Let's begin with a phenylalanine. It sits on a loop of our target, an archaeal methyltransferase small domain-containing protein, directly after another phenylalanine, and a helical minibinder of 67 residues gathers its side chains around the ring. Every structure and outcome here is a computed prediction, and none is measured.

Here is the target: MIYERSEDSELLAKYVEEYAKGKVLDIGTGSGIQAEAALRFTKNVLAVDVDEESVNYVKKKGIKAKISDLFSNVAGKFDLIIFNPPYLPDEKLEDEKSKRITTGGKHGYEILEKFFSQANEHLNKNGKILIVFSSLTNKNKVNKLIKKNDFKFQLLESKKLFFEELYCYLIFR

And here is the starting binder: SDLPPAEQRVRAEAARIMAEMDRRFAGLSDDQRRLRFTIMVRAFRLLVAEGRPAADLRAVYLEVQRL

In silico complex, binder last:
């Protein structure tokens, strides 16, 4: 089911349009919004997703795509890596018991941790990363994770939504 | 607005609840606040998707107060 409000996708796409050049990788492409935005500025775009249906969908749009868990099926280096991670925990009703949400590291923070541990090997010399993430993922932990992996970041924009805030970061070495 | 009337009412209620949460939970830790906001995001999205009344969102907020 397509997420009805795509504020995170729209916020990220705005900056994809500004930063897309050279070789572009769109991780977690979903419906292909970021890849489509990048294709307006460069032909060299690869979209990846763990979900075969998403990969097939974007291929039908004429977008080069592969099944990949983050970088597991990605070769080479990129000038821009785009990642819009899943930032909400799974919706198991254990929310009413509260304990699972406070450990949302399995679904939010942990996927970012894995991403940053792998990303450096896939960036060209002046390559950049664009991400969007939610206040619900814990901004301070994300900032520390970025620095731990020897990256720098710049907050491009924040956007208040109902019960959360979105942050769009430019990340570079 | 172009939104369905039920969704407009849920959004208006969400805005009021957000202001109340900022005040009521100001003394809680970041983790405790994040838990409450996460529950409300999930409730909001579900109730909008199902066309549920604004009172249902308020009911979830009352449960969040008891955590």
């Amino acid at each position: 089911m397509i997420y009805e409000r795509s504020e995170d996708s729209e916020l990220l796409a705005k900056y994809v349009e500004e930063y897309a050049k050279g070789k572009v990788l769109d991780i977690g492409t979903g419906s292909g919004i970021q890849a489509e935005a990048a294709l307006r500025f460069t032909k060299n775009v690869l979209a990846v997703d763990v979900d075969e249906e998403s990969v097939n969908y974007v291929k039908k749009k004429g977008i080069k795509a592969k099944i990949s868990d983050l970088f597991s099926n990605v070769a080479g280096k990129f000038d821009l890596i785009i990642f819009n991670p899943p930032y909400l925990p799974d919706e198991k009703l254990e929310d009413e018991k509260s304990k699972r949400i406070t450990t949302g590291g399995k679904h939010g923070y942990e996927i970012l941790e894995k991403f940053f541990s792998q990303a450096n090997e896939h960036l060209n010399k002046n390559g950049k990363i664009l991400i969007v993430f939610s206040s619900l993922t814990n901004k301070n932990k994300v900032n520390k994770l970025i620095k731990k992996n020897d990256f720098k970041f710049q907050l491009l924009e924040s956007k208040k939504l109902f019960f959360e805030e979105l942050y769009c970061y430019l990340i570079f070495r | 607005s172009d939104l369905p009337p039920a969704e407009q009412r849920v959004r208006a209620e969400a805005a009021r609840i957000m202001a109340e949460m900022d005040r009521r939970f100001a003394g809680l830790s970041d983790d405790q606040r994040r838990l409450r906001f996460t529950i409300m995001v999930r409730a909001f999205r579900l109730l909008v998707a199902e066309g549920r009344p604004a009172a249902d969102l308020r009911a979830v907020y009352l449960e969040v107060q008891r955590l």

Our ring is the target's Phe163, its neighbour is Phe162, and binder helices 1 and 2 meet them both. Each step is compared with the parent sequence, meaning the best design so far, and only improvements are carried forward.

## Step 1: F44V

The binder's Phe44, on helix 2, rests against both target phenylalanines, and we replace it with valine. Judged against the parent sequence, the F44V variant's predicted hold on the target is looser. It has no reliable bound position, probably because valine is too short to cover the rings.

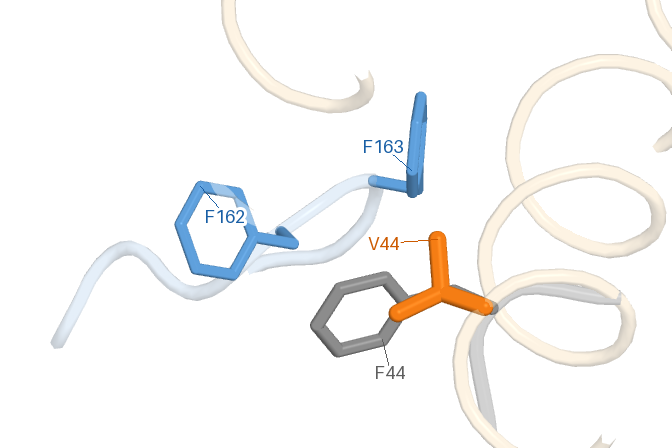
F44V is laid onto the parent's pose, with the old side chain in gray, the new one in orange, and target Phe162 and Phe163 in blue. Dashes in these pictures mark polar contacts in a single prediction; the text goes by what most predictions agree on, which may be fewer bonds.

## Step 2: E7Q

This mutation takes the charge off binder Glu7, a helix 1 residue with no lasting target contact. Predicted affinity after E7Q: essentially unchanged. Glutamine stays out of the interface too, so this charge seems to matter little, and we keep Glu7.

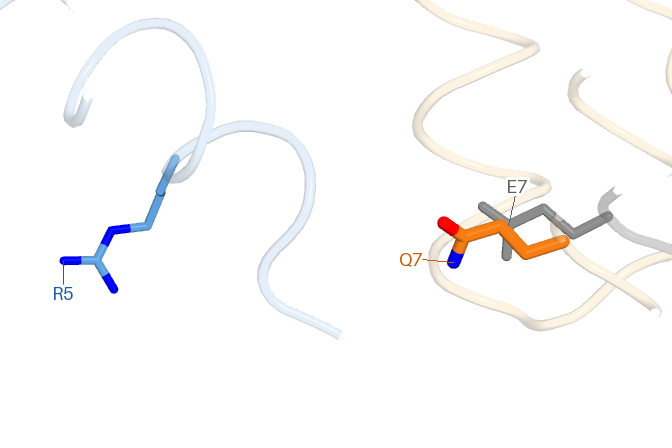
E7Q is shown with target Arg5.

## Step 3: R11T

One turn along, binder Arg11 lies against target Phe162. In silico, R11T should lower affinity for the target. The complex becomes uncertain, which suggests that arginine's long stem gives the ring a surface that threonine cannot.

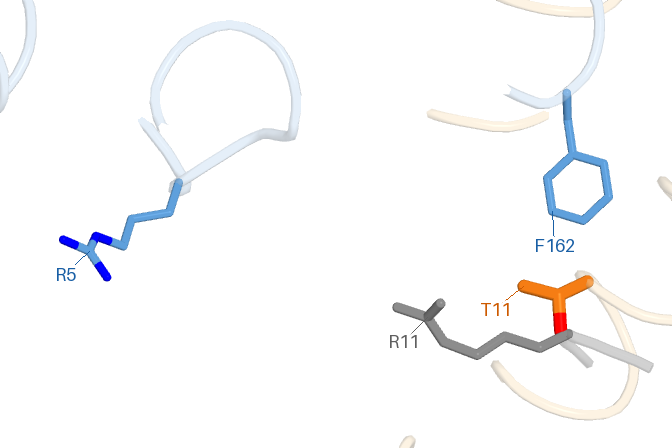
R11T is shown with target Arg5 and Phe162.

## Step 4: L3I+R45V

Binder Leu3 is a loop residue with no steady partner on the target. Binder Arg45, on helix 2, hydrogen-bonds to target Tyr87 and forms a salt bridge with target Glu164. The computed call on L3I+R45V: worse. No convincing pose emerges. Valine cannot make those polar bonds, which is the likelier explanation, though the mutations come together.

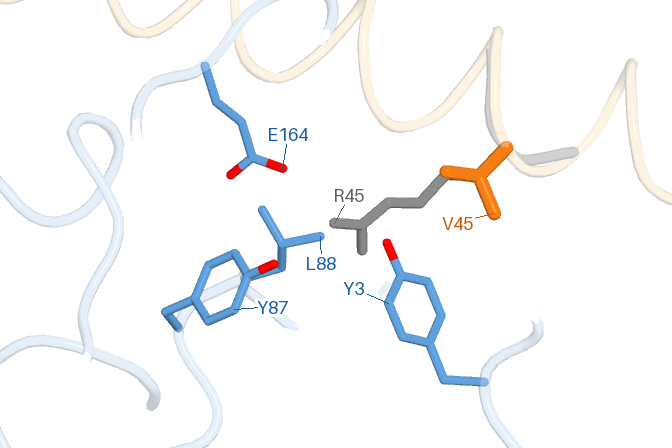
R45V is laid onto the parent's pose, near target Tyr87, Leu88 and Glu164.

## Step 5: R34P+F37L

On binder helix 2, Arg34 leans on target Leu136 and Asn138, while Phe37 meets target Phe163. Expected effect of R34P+F37L on affinity: detrimental. The binder can no longer be placed with confidence. Proline may disturb the helix, and leucine may fit the ring less well, but we cannot separate the two.

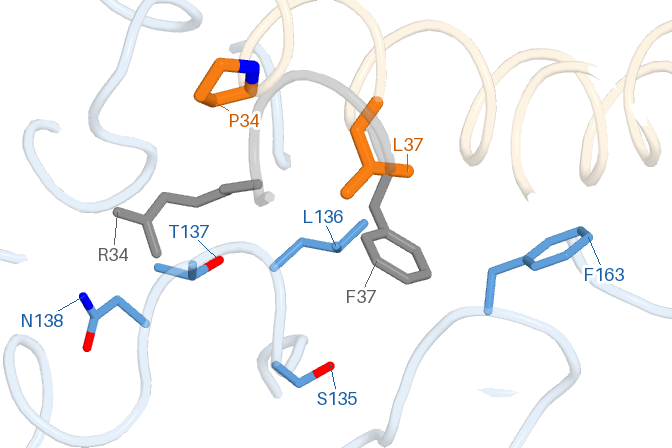
R34P+F37L is shown with target Leu136, Asn138 and Phe163.

## Step 6: D31I

Binder Asp31, earlier in helix 2, makes no consistent target contact. Against the parent sequence, the D31I variant's modelled hold is looser, and its pose is unsettled. The contacts don't explain this one.

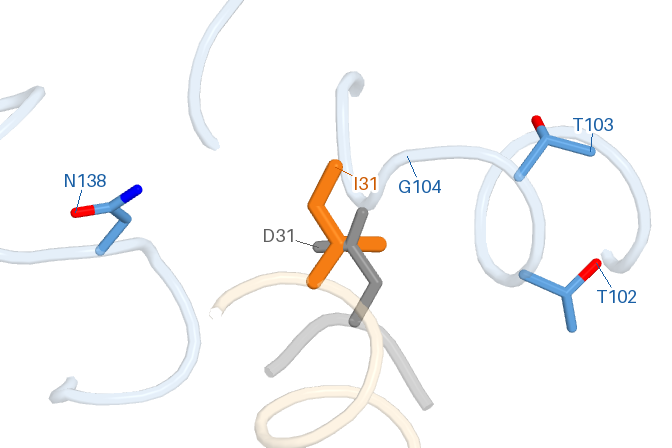
D31I is shown with target Thr102, Thr103, Gly104 and Asn138.

## Step 7: L3W+F44E

We return to binder Leu3, outside the interface, and binder Phe44, against the target's paired rings. Predicted affinity after L3W+F44E: reduced. There is no dependable complex to inspect. Trading an aromatic ring for a charge plausibly spoils the packing, in keeping with F44V, although the tryptophan may contribute.

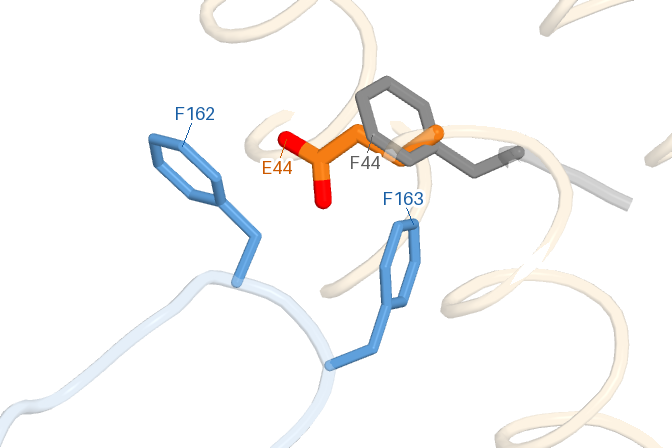
F44E is shown with target Phe162 and Phe163.

## Step 8: R11K+R45A

Two binder arginines change: Arg11, which touches target Phe162, and Arg45, which bonds to target Tyr87 and Glu164. In silico, R11K+R45A should lower affinity. The bound arrangement is in doubt. Lysine keeps the charge and much of the reach, while alanine keeps neither, so position 45 is the stronger suspect without being isolated.

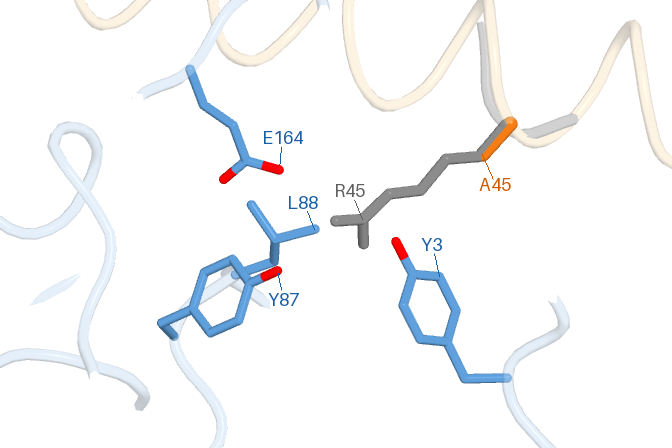
R45A is laid onto the parent's pose, near target Tyr87, Leu88 and Glu164.

## Step 9: M18E

Binder Met18, on helix 1, makes nonpolar contact with target Phe162 and Phe163. The computed call on M18E: far better, and it becomes the parent sequence.

The pose shifts. Glu18 still lies against target Phe163, but it also hydrogen-bonds to that residue's backbone and forms a salt bridge with target Lys160. The likely lesson is that this hydrophobic patch has a polar rim, and glutamate can serve both, with its stem on the ring and its carboxylate at the edge.

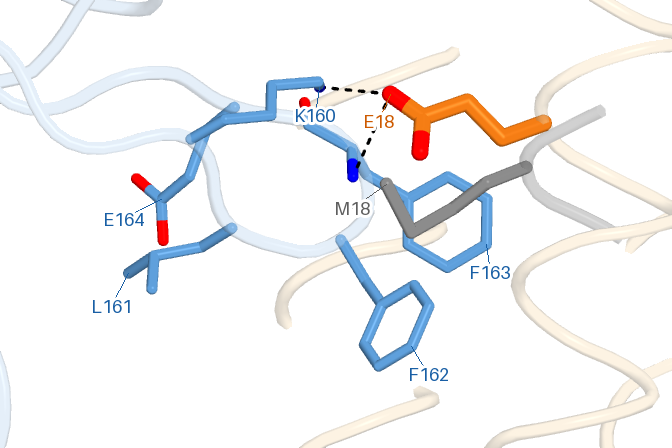
M18E is shown with target Lys160, Phe162 and Phe163.

## Step 10: L46R+L47I

Neither Leu46 nor Leu47, on binder helix 2, regularly touches the target. Expected effect of L46R+L47I on affinity: beneficial, so both are carried forward. The new residues make no steady contact either, but binder Arg42 gains a salt bridge with target Glu94. The benefit may be indirect, perhaps through added positive charge near an acidic loop, and neither mutation can claim it alone.

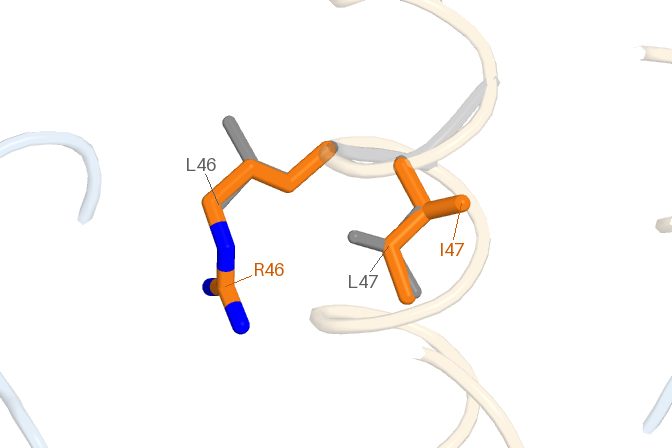
L46R+L47I is shown with the old binder laid onto the new pose, and no target residue is near enough to draw.

## Step 11: R45I

In the current parent sequence, binder Arg45 packs against and hydrogen-bonds to target Tyr87, and also touches the like-charged target Arg5. Judged against that parent, the R45I variant's predicted hold is far looser. No clear pose remains. This time position 45 changes alone, and arginine's reach and polar bonding appear to outweigh any repulsion.

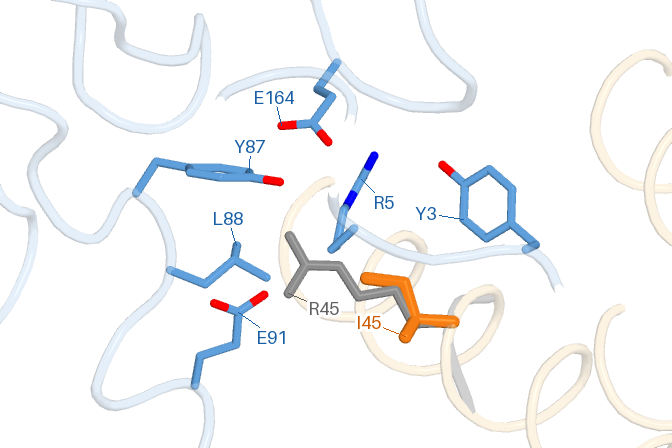
R45I is laid onto the parent's pose, near target Arg5, Tyr87 and Glu164.

## Step 12: F37Y

Here we add a hydroxyl to binder Phe37, which sits against target Phe163. Predicted affinity after F37Y: about the same. Tyrosine keeps the ring contact, although binder Leu57, on helix 3, loses its own contact with Phe163. Either aromatic seems to serve, and Phe37 stays.

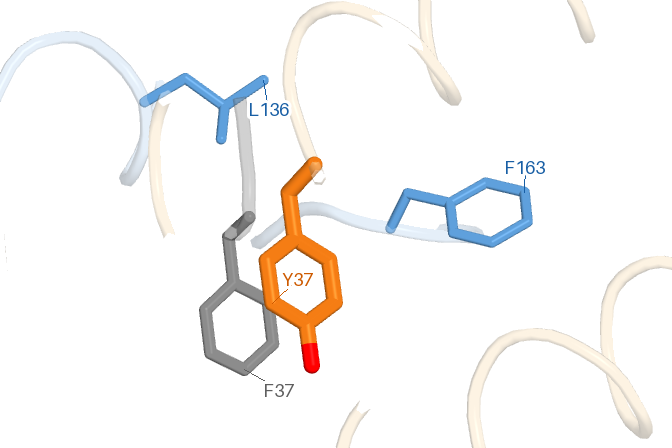
F37Y is shown with target Leu136 and Phe163.

## Step 13: I17W+E18L

Binder Ile17 touches target Phe163, while binder Glu18 bonds to that residue's backbone and to target Lys160. In silico, I17W+E18L should lower affinity sharply. The variant finds no reliable seat. Leucine gives up glutamate's polar bonds, and tryptophan may crowd the ring, so either or both could be responsible.

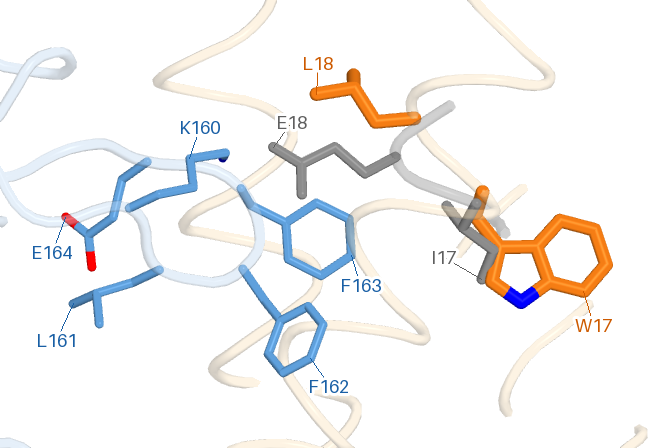
I17W+E18L is laid onto the parent's pose, near target Lys160, Phe162 and Phe163.

## Step 14: R42I

Binder Arg42, on helix 2, lies along target Glu94 and forms a salt bridge with it. The computed call on R42I: better, and it joins the parent sequence. Ile42 settles against target Leu88 and Pro89, and binder Thr38 now meets target Gly104. A compact side chain apparently suits this nonpolar part of the loop, while the salt bridge, competing with water, may have been worth little.

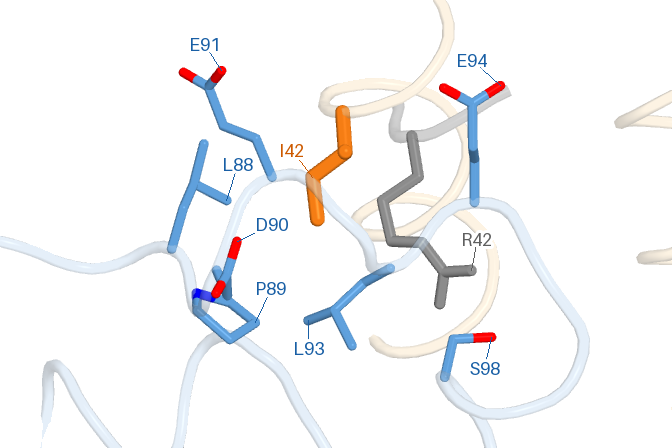
R42I is shown with target Leu88, Pro89 and Glu94.

## Step 15: V41A

Next door, binder Val41 nestles among target Leu88, Leu136, Phe163 and Glu164. Expected effect of V41A on affinity: strongly detrimental. Alanine only grazes target Leu136, Phe162, Phe163 and Glu164, and binder Leu57 comes away from Phe163. Losing valine's methyl groups probably leaves a hollow in the middle of the interface.

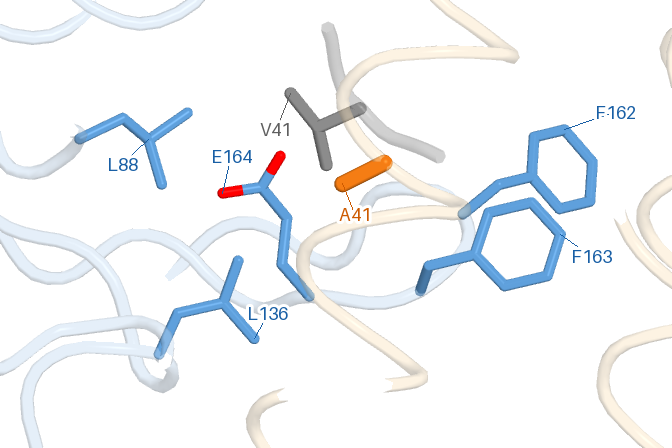
V41A is shown with target Leu88, Leu136, Phe163 and Glu164.

## Step 16: E18W+I39T

Binder Glu18 engages target Lys160 and Phe163, whereas binder Ile39, on helix 2, has no stable target contact. Against the parent sequence, the E18W+I39T variant's modelled hold is far looser. The binder shifts: Trp18 finds no steady partner, Thr39 just brushes target Ile101, and Thr38 leaves target Gly104. Losing glutamate's bonds is a plausible cause, though I39T may share the blame.

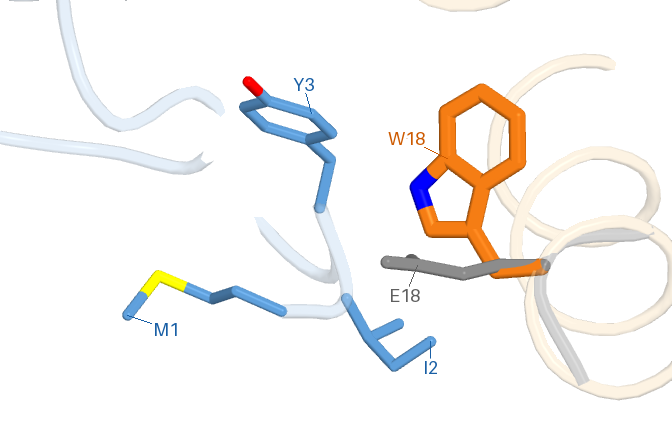
E18W is shown with the old binder laid onto the new pose, alongside target Met1, Ile2 and Tyr3.

## Step 17: I42T

Binder Ile42 rests on target Leu88 and Pro89. Predicted affinity after I42T: roughly unchanged, so isoleucine stays. Threonine only skims Leu88, which suggests that the gain from R42I owes more to replacing a long, charged side chain with a short, branched one than to hydrophobic packing itself.

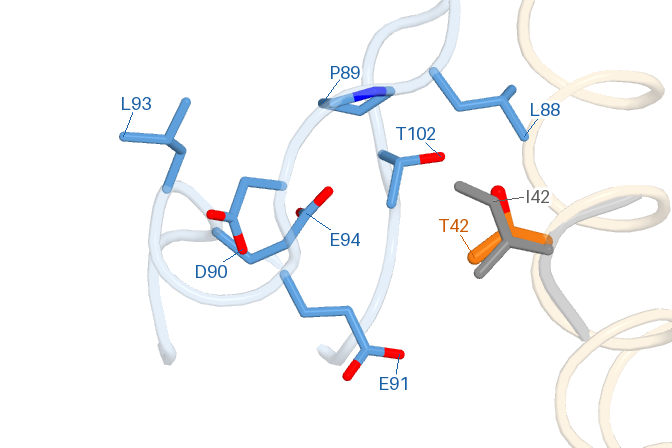
I42T is shown with target Leu88, Pro89 and Glu94.

## What the target wants

The best design carries M18E+R42I+L46R+L47I and is predicted to bind far better than the starting binder.

Here is its sequence: SDLPPAEQRVRAEAARIEAEMDRRFAGLSDDQRRLRFTIMVIAFRRIVAEGRPAADLRAVYLEVQRL

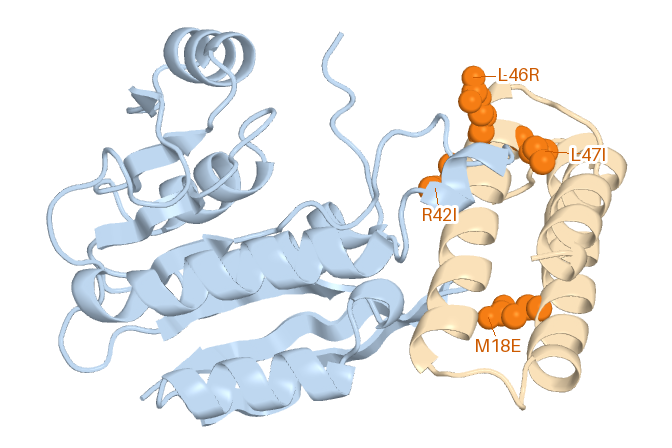
The whole final complex shows the target in pale blue and the binder in pale orange, with side chains that differ from the start as orange spheres.

In this confidently modelled complex, target Phe162 and Phe163 are enclosed by binder Ala14, Ile17, Met21, Phe37, Met40, Val41, Phe44 and Leu57, with Arg11 alongside. The predictions favor keeping that enclosure filled, with valine at 41, phenylalanine at 44, a long arginine at 11, and either phenylalanine or tyrosine at 37.

Around the rim, they favor matched polar groups: binder Glu18 for target Lys160 and the Phe163 backbone, and binder Arg45 for target Tyr87 and Glu164. At binder position 42, they prefer a compact isoleucine or threonine to arginine. They also favor binder Arg46 with Ile47, tested only as a pair. In the final complex, Arg46 forms a salt bridge with target Glu94 and hydrogen-bonds to the backbone of target Glu91.

The predictions argue against shrinking the side chains that surround the rings, and against replacing binder Glu18 or Arg45 with hydrophobic residues. They also warn, through D31I, against assuming that a residue without target contacts is free to change.